# Mutations in a minibinder against isoquinoline 1-oxidoreductase subunit alpha

Target, isoquinoline 1-oxidoreductase subunit alpha: MTTLTINGKQHDLALPEDTPLLWALRDELGMTGTKFGCGMALCGACTVHLDGEAIRSCVTPMSAAAGKKITTIEAVGEDKVGLALQQAWQEHGVPQCGYCQAGQIMSATALLHKTPKPNDQQIREAMSGNICRCGTYTRIHAAIKQAATSINAKGAAK

Starting binder: GSSEEEEKLYRRVADRLREFFAEHPDDKELMKALIKELAEELGLPGLSDRQLNLIARSLIRDMPEYMRHADSEEIARHIIGQVKYVLKYMQ

All structures and effects on binding described here were predicted by a model, not measured in a laboratory.

## Polar contacts along helices 3 and 4

Predicted binding after E65->A was weaker than in the starting design. On binder helix 3, E65 had formed a salt bridge with target K35, rested against G98 and Y99, and hydrogen-bonded to the Y99 backbone. The variant could not be placed reliably, plausibly because alanine offered neither charge nor much packing surface. The starting design remained the current lead.

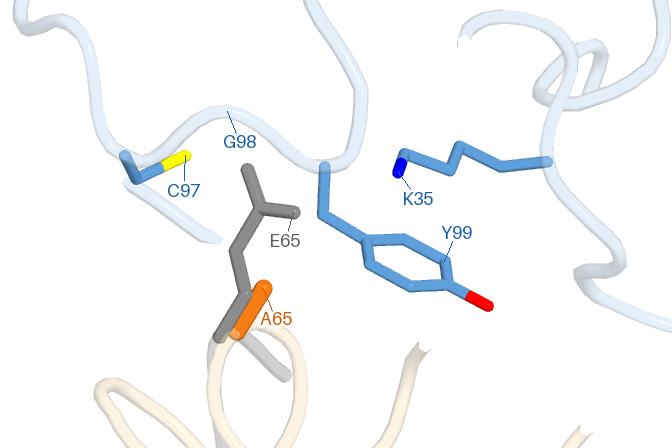
E65->A is shown with the old side chain in gray, the new one in orange, and target K35, C97, G98 and Y99 in blue. Each close-up shows one of several predicted models, with close polar atoms joined by dashes; the text counts only contacts that most of the models share.

A70->E + E74->Y was predicted to make the binder less potent at binding the target than the current lead. Binder loop residue A70 had grazed target R133, while E74 on helix 4 had formed a salt bridge with it. No dependable complex emerged. Losing that charge pair was a possible cause, although the mutations were not tested separately.

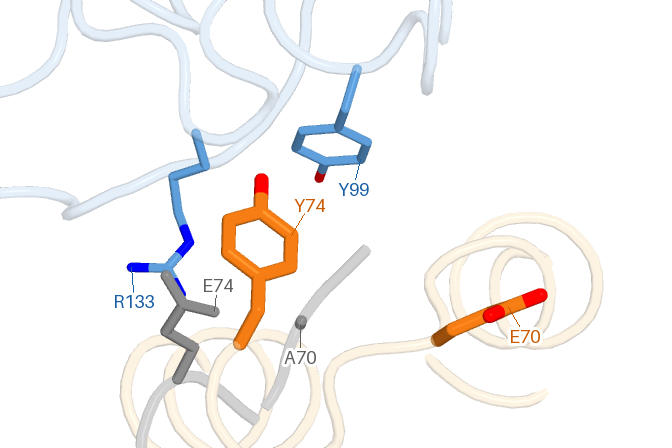
A70->E + E74->Y is shown beside target Y99 and R133.

Modelled binding after L54->D + R68->E was, tentatively, about unchanged. Binder position 54 gave up packing against target W23 and D27 and put a negative charge near D27, while binder position 68 lost its hydrogen bond to the target C97 backbone. A new salt bridge from binder R61 to target D27 may have compensated. Neither mutation was kept.

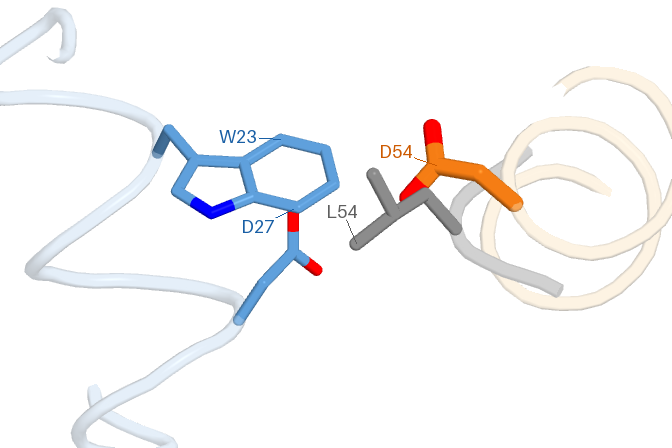
L54->D is shown beside target W23 and D27.

Per the model, D62->F probably impaired recognition of the target. D62 on binder helix 3 had paired with target R26 and lain against Y99, and with phenylalanine the binder's placement became uncertain. This suggested that a small acid suited the positively charged site better than a bulky, neutral ring.

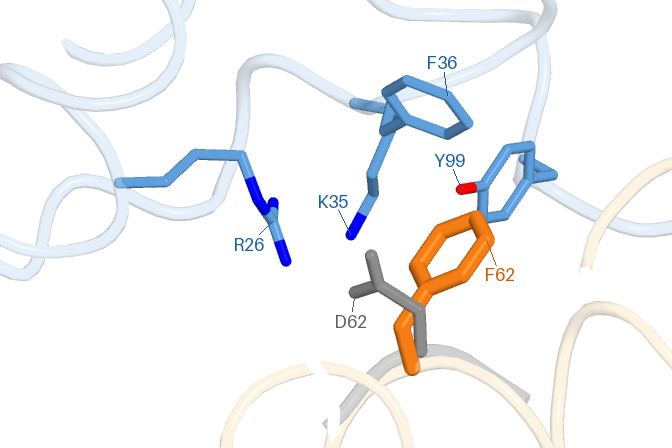
D62->F is overlaid on the current lead's pose near target R26, K35, F36 and Y99.

Computed binding after R57->F + D62->V was weaker. The mutations removed two salt bridges from helix 3, binder R57 to target D27 and binder D62 to target R26, and left no well-defined complex. Hydrophobic side chains presumably matched these adjacent charges poorly, but the share of each mutation was unknown.

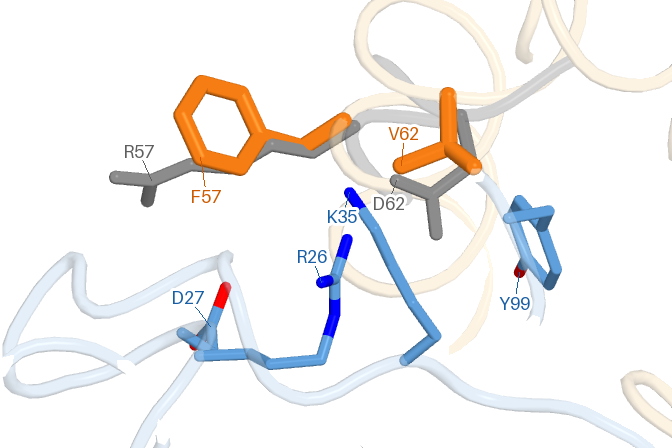
R57->F + D62->V is overlaid on the current lead's pose near target R26, D27, K35 and Y99.

## Helix 4 and the surface around target W23 and F36

Y66->Q + Y85->R was expected to yield a less potent binder than the current lead. Binder Y66 had contacted target Y99 and R133. Binder Y85 had nestled among target P20, W23, F36, G39 and C58, hydrogen-bonding to the C58 backbone. The model found no convincing arrangement, perhaps because aromatic packing was lost or a charge entered a largely nonpolar site.

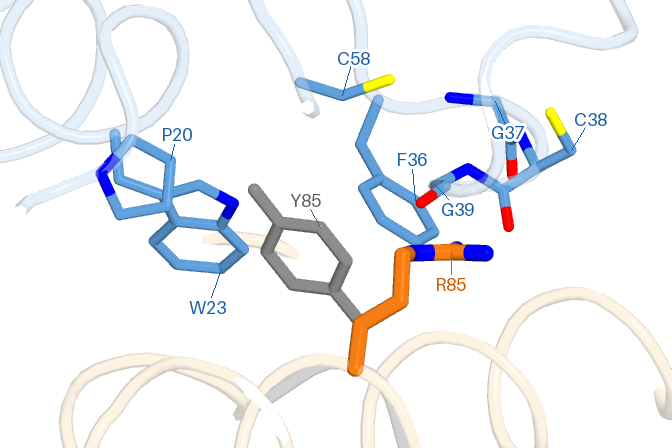
Y85->R is overlaid on the current lead's pose among target P20, W23, F36, G39 and C58.

Predicted binding after E74->Q + G81->F was tentatively reduced. Glutamine removed the charge that had paired binder E74 with target R133, and phenylalanine added a large ring where binder G81 had only skimmed target F36. Either the lost salt bridge or crowding could have been responsible, and the variant's structure was too uncertain to tell.

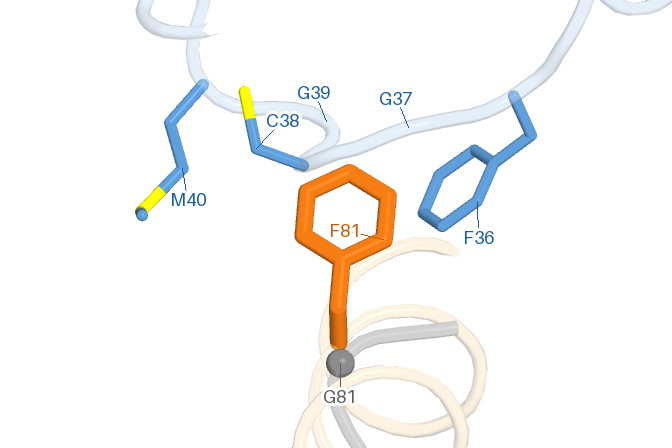
G81->F is overlaid on the current lead's pose beside target F36, G37, C38, G39 and M40.

According to the model, Y89->M probably impaired target recognition. Y89, near the end of binder helix 4, had lain against target P20, and the variant had no reliable binding mode. Aromatic rings often stack well on proline, an interaction that flexible methionine may not have reproduced.

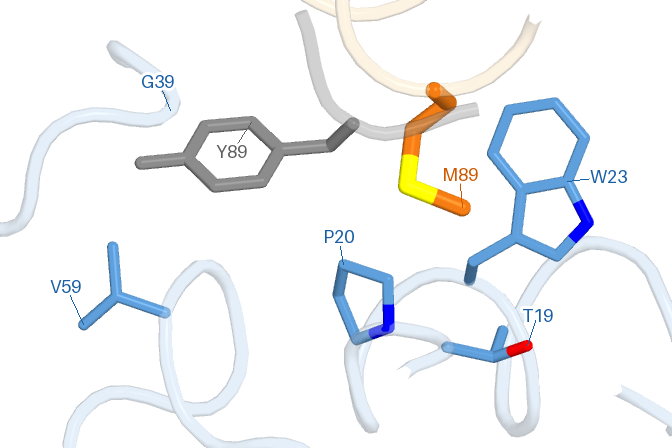
Y89->M is shown near target T19, P20, W23 and V59.

Modelled binding after G81->A + Q82->L was stronger, and this variant became the current lead. Binder A81 packed against target F36, which glycine had hardly reached. Binder L82 retained the contacts with target W23 and F36, although binder V86 lost touch with W23. Both new side chains were nonpolar and helix-favoring, which may have suited this aromatic surface, but neither could be credited alone.

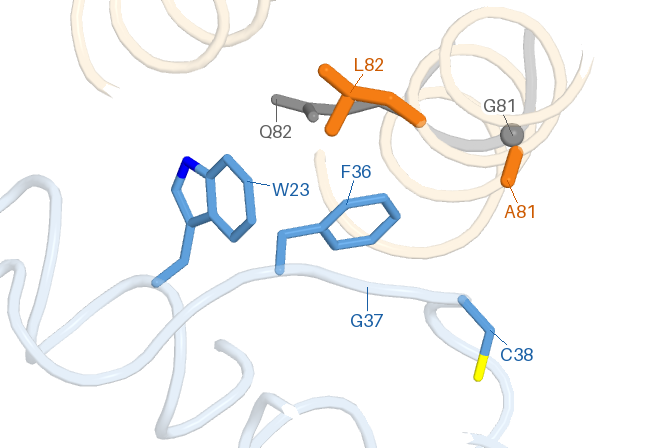
G81->A + Q82->L is shown against target W23, F36, G37 and C38.

Y85->N + Y89->L was predicted to leave the binder far less potent at binding than the current lead. Binder Y85 had filled the site lined by target W23, F36, G39 and C58, and both tyrosines had touched target P20. The variant could not be positioned with confidence, plausibly because the smaller side chains no longer covered this surface.

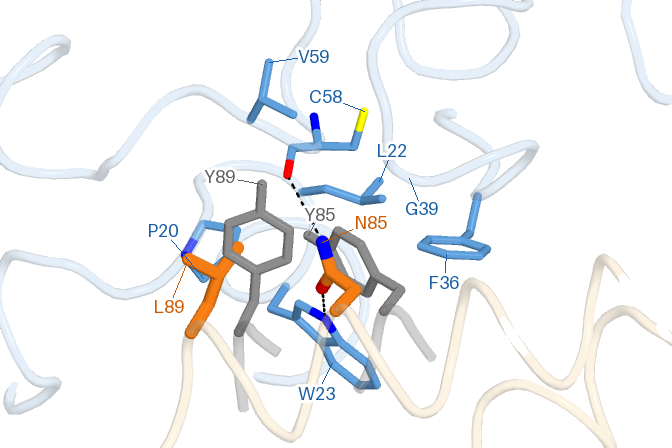
Y85->N + Y89->L is shown among target P20, W23, F36, C58 and V59.

## The charged rim and the nonpolar patch

Computed binding after E74->R was tentatively reduced. Binder position 74 lost its salt bridge to target R133, and the arginine only brushed target G37, C38, C43 and I131. The binder shifted: its R61 paired with target D27 in place of its R57, and its Y66 reached target F36 and the G37 backbone, while its L54 and S58 lost packing. These new contacts apparently did not offset the charge reversal.

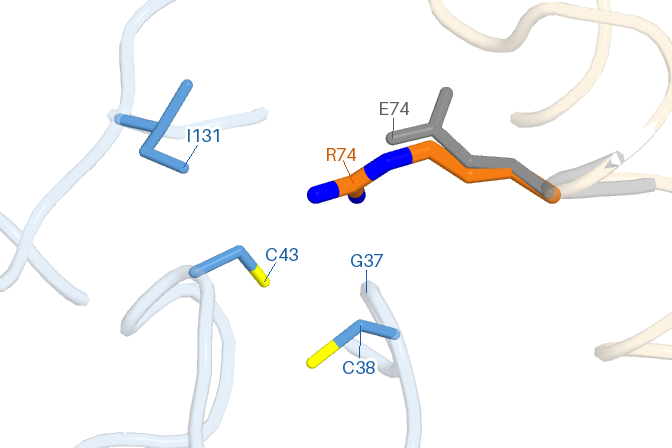
E74->R is shown near target G37, C38, C43 and I131, with the old binder overlaid on the new pose.

In the model, D62->Q + H78->V probably impaired recognition severely. In the current lead, binder D62 had bridged to both target R26 and K35 and contacted Y99, while binder H78 had rested on target F36. No trustworthy complex remained. The result was consistent with a need for an acid at binder position 62, although removing the histidine ring may also have mattered.

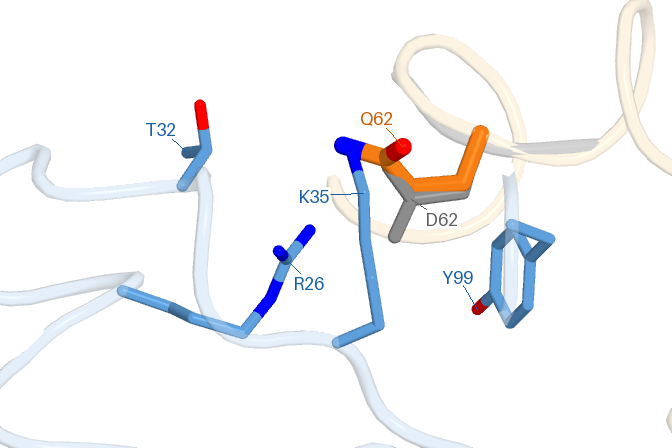
D62->Q is overlaid on the current lead's pose near target R26, T32, K35 and Y99.

Predicted binding after L82->Q + M90->Q was much weaker. Binder L82 had covered target W23 and F36, and binder M90, in the terminal loop, had contacted target T19, P20 and W23. The variant lacked a settled placement. Restoring the original glutamine at one position and adding another probably left too little nonpolar surface facing target W23.

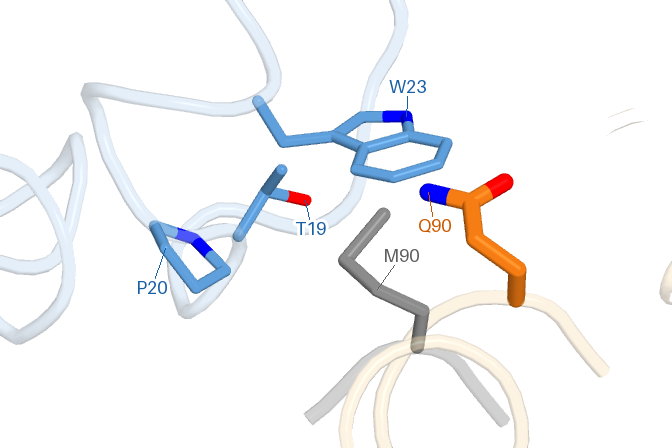
M90->Q is shown beside target T19, P20 and W23.

E65->I was predicted to render the binder more potent at binding the target, and it was carried into the current lead. Binder I65 still packed against target Y99, despite losing the salt bridge to K35 and the hydrogen bond to the Y99 backbone. Binder S58 gained a hydrogen bond to target R26, and binder D62 and R68 gained packing against target K35 and C97, respectively. Set beside the alanine result in the starting design, this suggested that bulk mattered more than charge here.

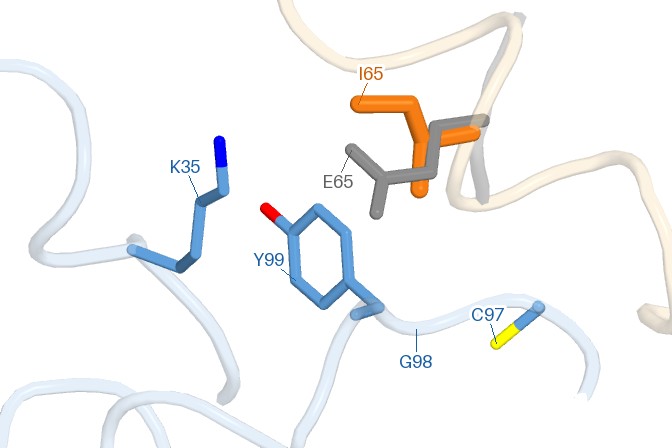
E65->I is shown beside target K35, C97, G98 and Y99.

Modelled binding after R61->Y + M90->F was tentatively improved, and both mutations joined the current lead. Binder Y61 lay against target T32, as arginine had. Binder F90 reached target T19, P20 and W23, whereas methionine in the preceding lead had contacted only P20 and W23. The contacts recently gained by binder S58, D62 and R68 disappeared. Broader aromatic packing at either mutated position may have outweighed those losses.

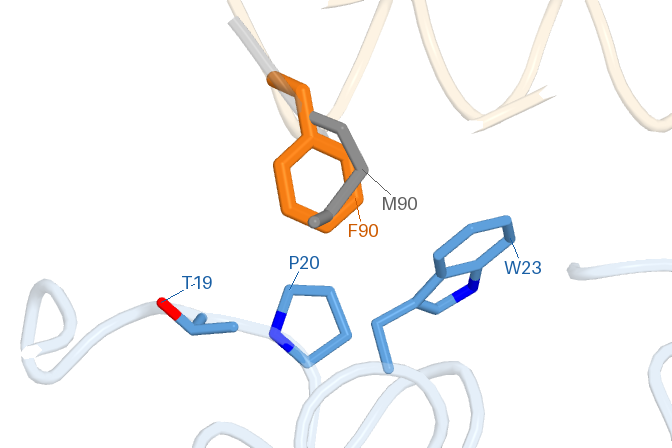
M90->F is shown beside target T19, P20 and W23.

## Around target W23, D27 and R133

Per the model, L54->V + E74->V probably impaired recognition of the target. Binder V54 kept contact with target W23, while binder V74 touched target R133 without the former salt bridge. Binder Y66 and H69 also lost their interactions with R133, and binder I65 left target Y99. New contacts from binder H69, H78 and Y85 seemingly did not compensate. A looser hold on target R133 was a plausible cause, though neither mutation was isolated.

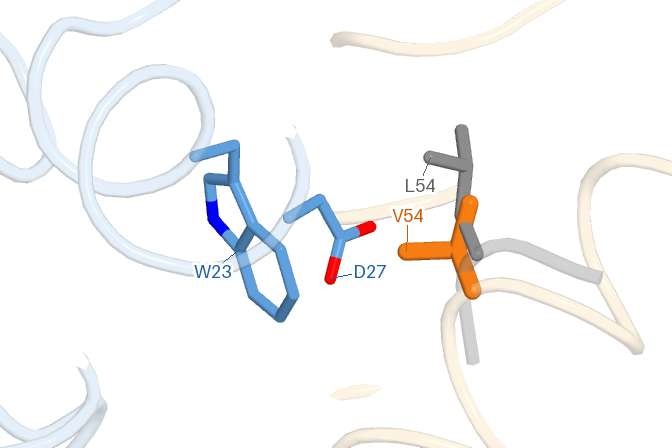
L54->V is shown beside target W23 and D27.

Computed binding after R57->Y + A70->K was far weaker. Binder position 57 exchanged its salt bridge to target D27 for glancing contacts with target R26, G30 and T32. Binder K70 pressed a positive charge against target R133, which lost its interactions with binder Y66, H69 and E74. Disrupting charge pairing at two separate sites probably explained the size of the drop.

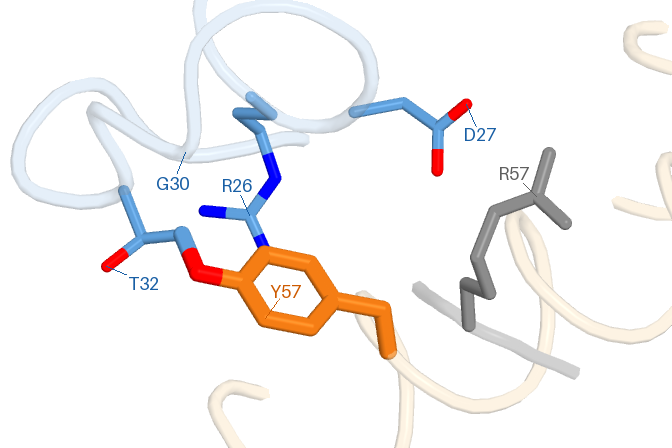
R57->Y is shown near target R26, D27, G30 and T32.

S58->N + Y85->H was expected to make the binder more potent at binding than the current lead, and both mutations were kept. Where serine had made only marginal contact, binder N58 packed against target W23 and hydrogen-bonded to R26. Binder H85 lost the tyrosine's contact with target P20 and its hydrogen bond to the C58 backbone. However, it still packed against target W23, F36, G39 and C58, and it hydrogen-bonded to W23 and the G39 backbone.

Elsewhere, binder L54, D62 and Y89 gained packing against target D27, K35 and V59, respectively, while binder F90 lost target P20. Pairing close packing with hydrogen bonds may have helped at either mutated position.

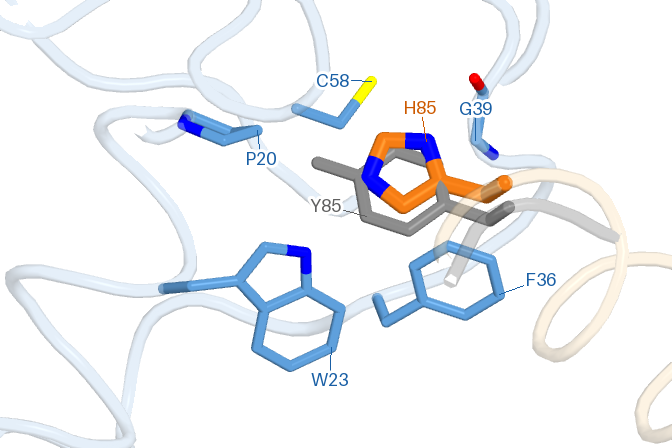
Y85->H is shown among target P20, W23, F36, G39 and C58.

## The interface as a whole

The best design carried S58->N + R61->Y + E65->I + G81->A + Q82->L + Y85->H + M90->F. Its predicted binding was far better than that of the starting design, and its interface was modelled with confidence.

Final binder: GSSEEEEKLYRRVADRLREFFAEHPDDKELMKALIKELAEELGLPGLSDRQLNLIARNLIYDMPIYMRHADSEEIARHIIALVKHVLKYFQ

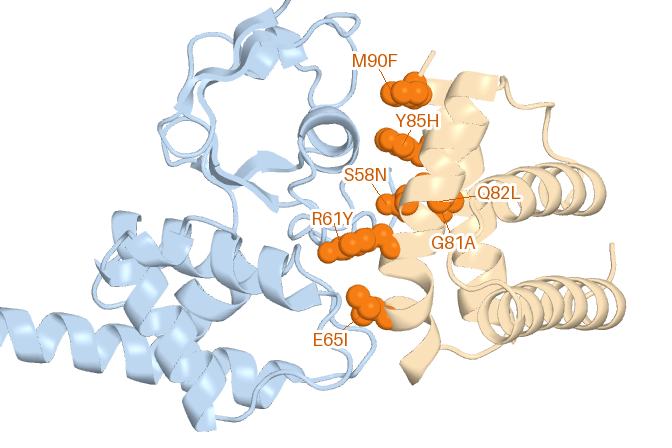
The whole final complex is shown with the target in pale blue, the binder in pale orange, and side chains that differ from the start as orange spheres.

The predictions favored a binder that covered target W23, F36 and P20 with mostly nonpolar side chains: a small one at binder position 81, leucine at 82, and aromatic rings at 89 and 90. Binder position 85 did best with a ring able to hydrogen-bond. On helix 3, the favored design had asparagine at 58 facing target W23 and R26, tyrosine at 61 against target T32, and a branched hydrophobic residue at 65 against target Y99. Several of these preferences rested on paired mutations.

Around that patch, the predictions favored complementary charges: binder R57 for target D27, binder D62 for target R26 and K35, and binder E74 for target R133. They disfavored variants that removed or reversed these charges, put a charged residue at binder position 70 or a bulky ring at 81, shrank position 65 to alanine, made both 82 and 90 polar, or gave up the rings at 85 and 89.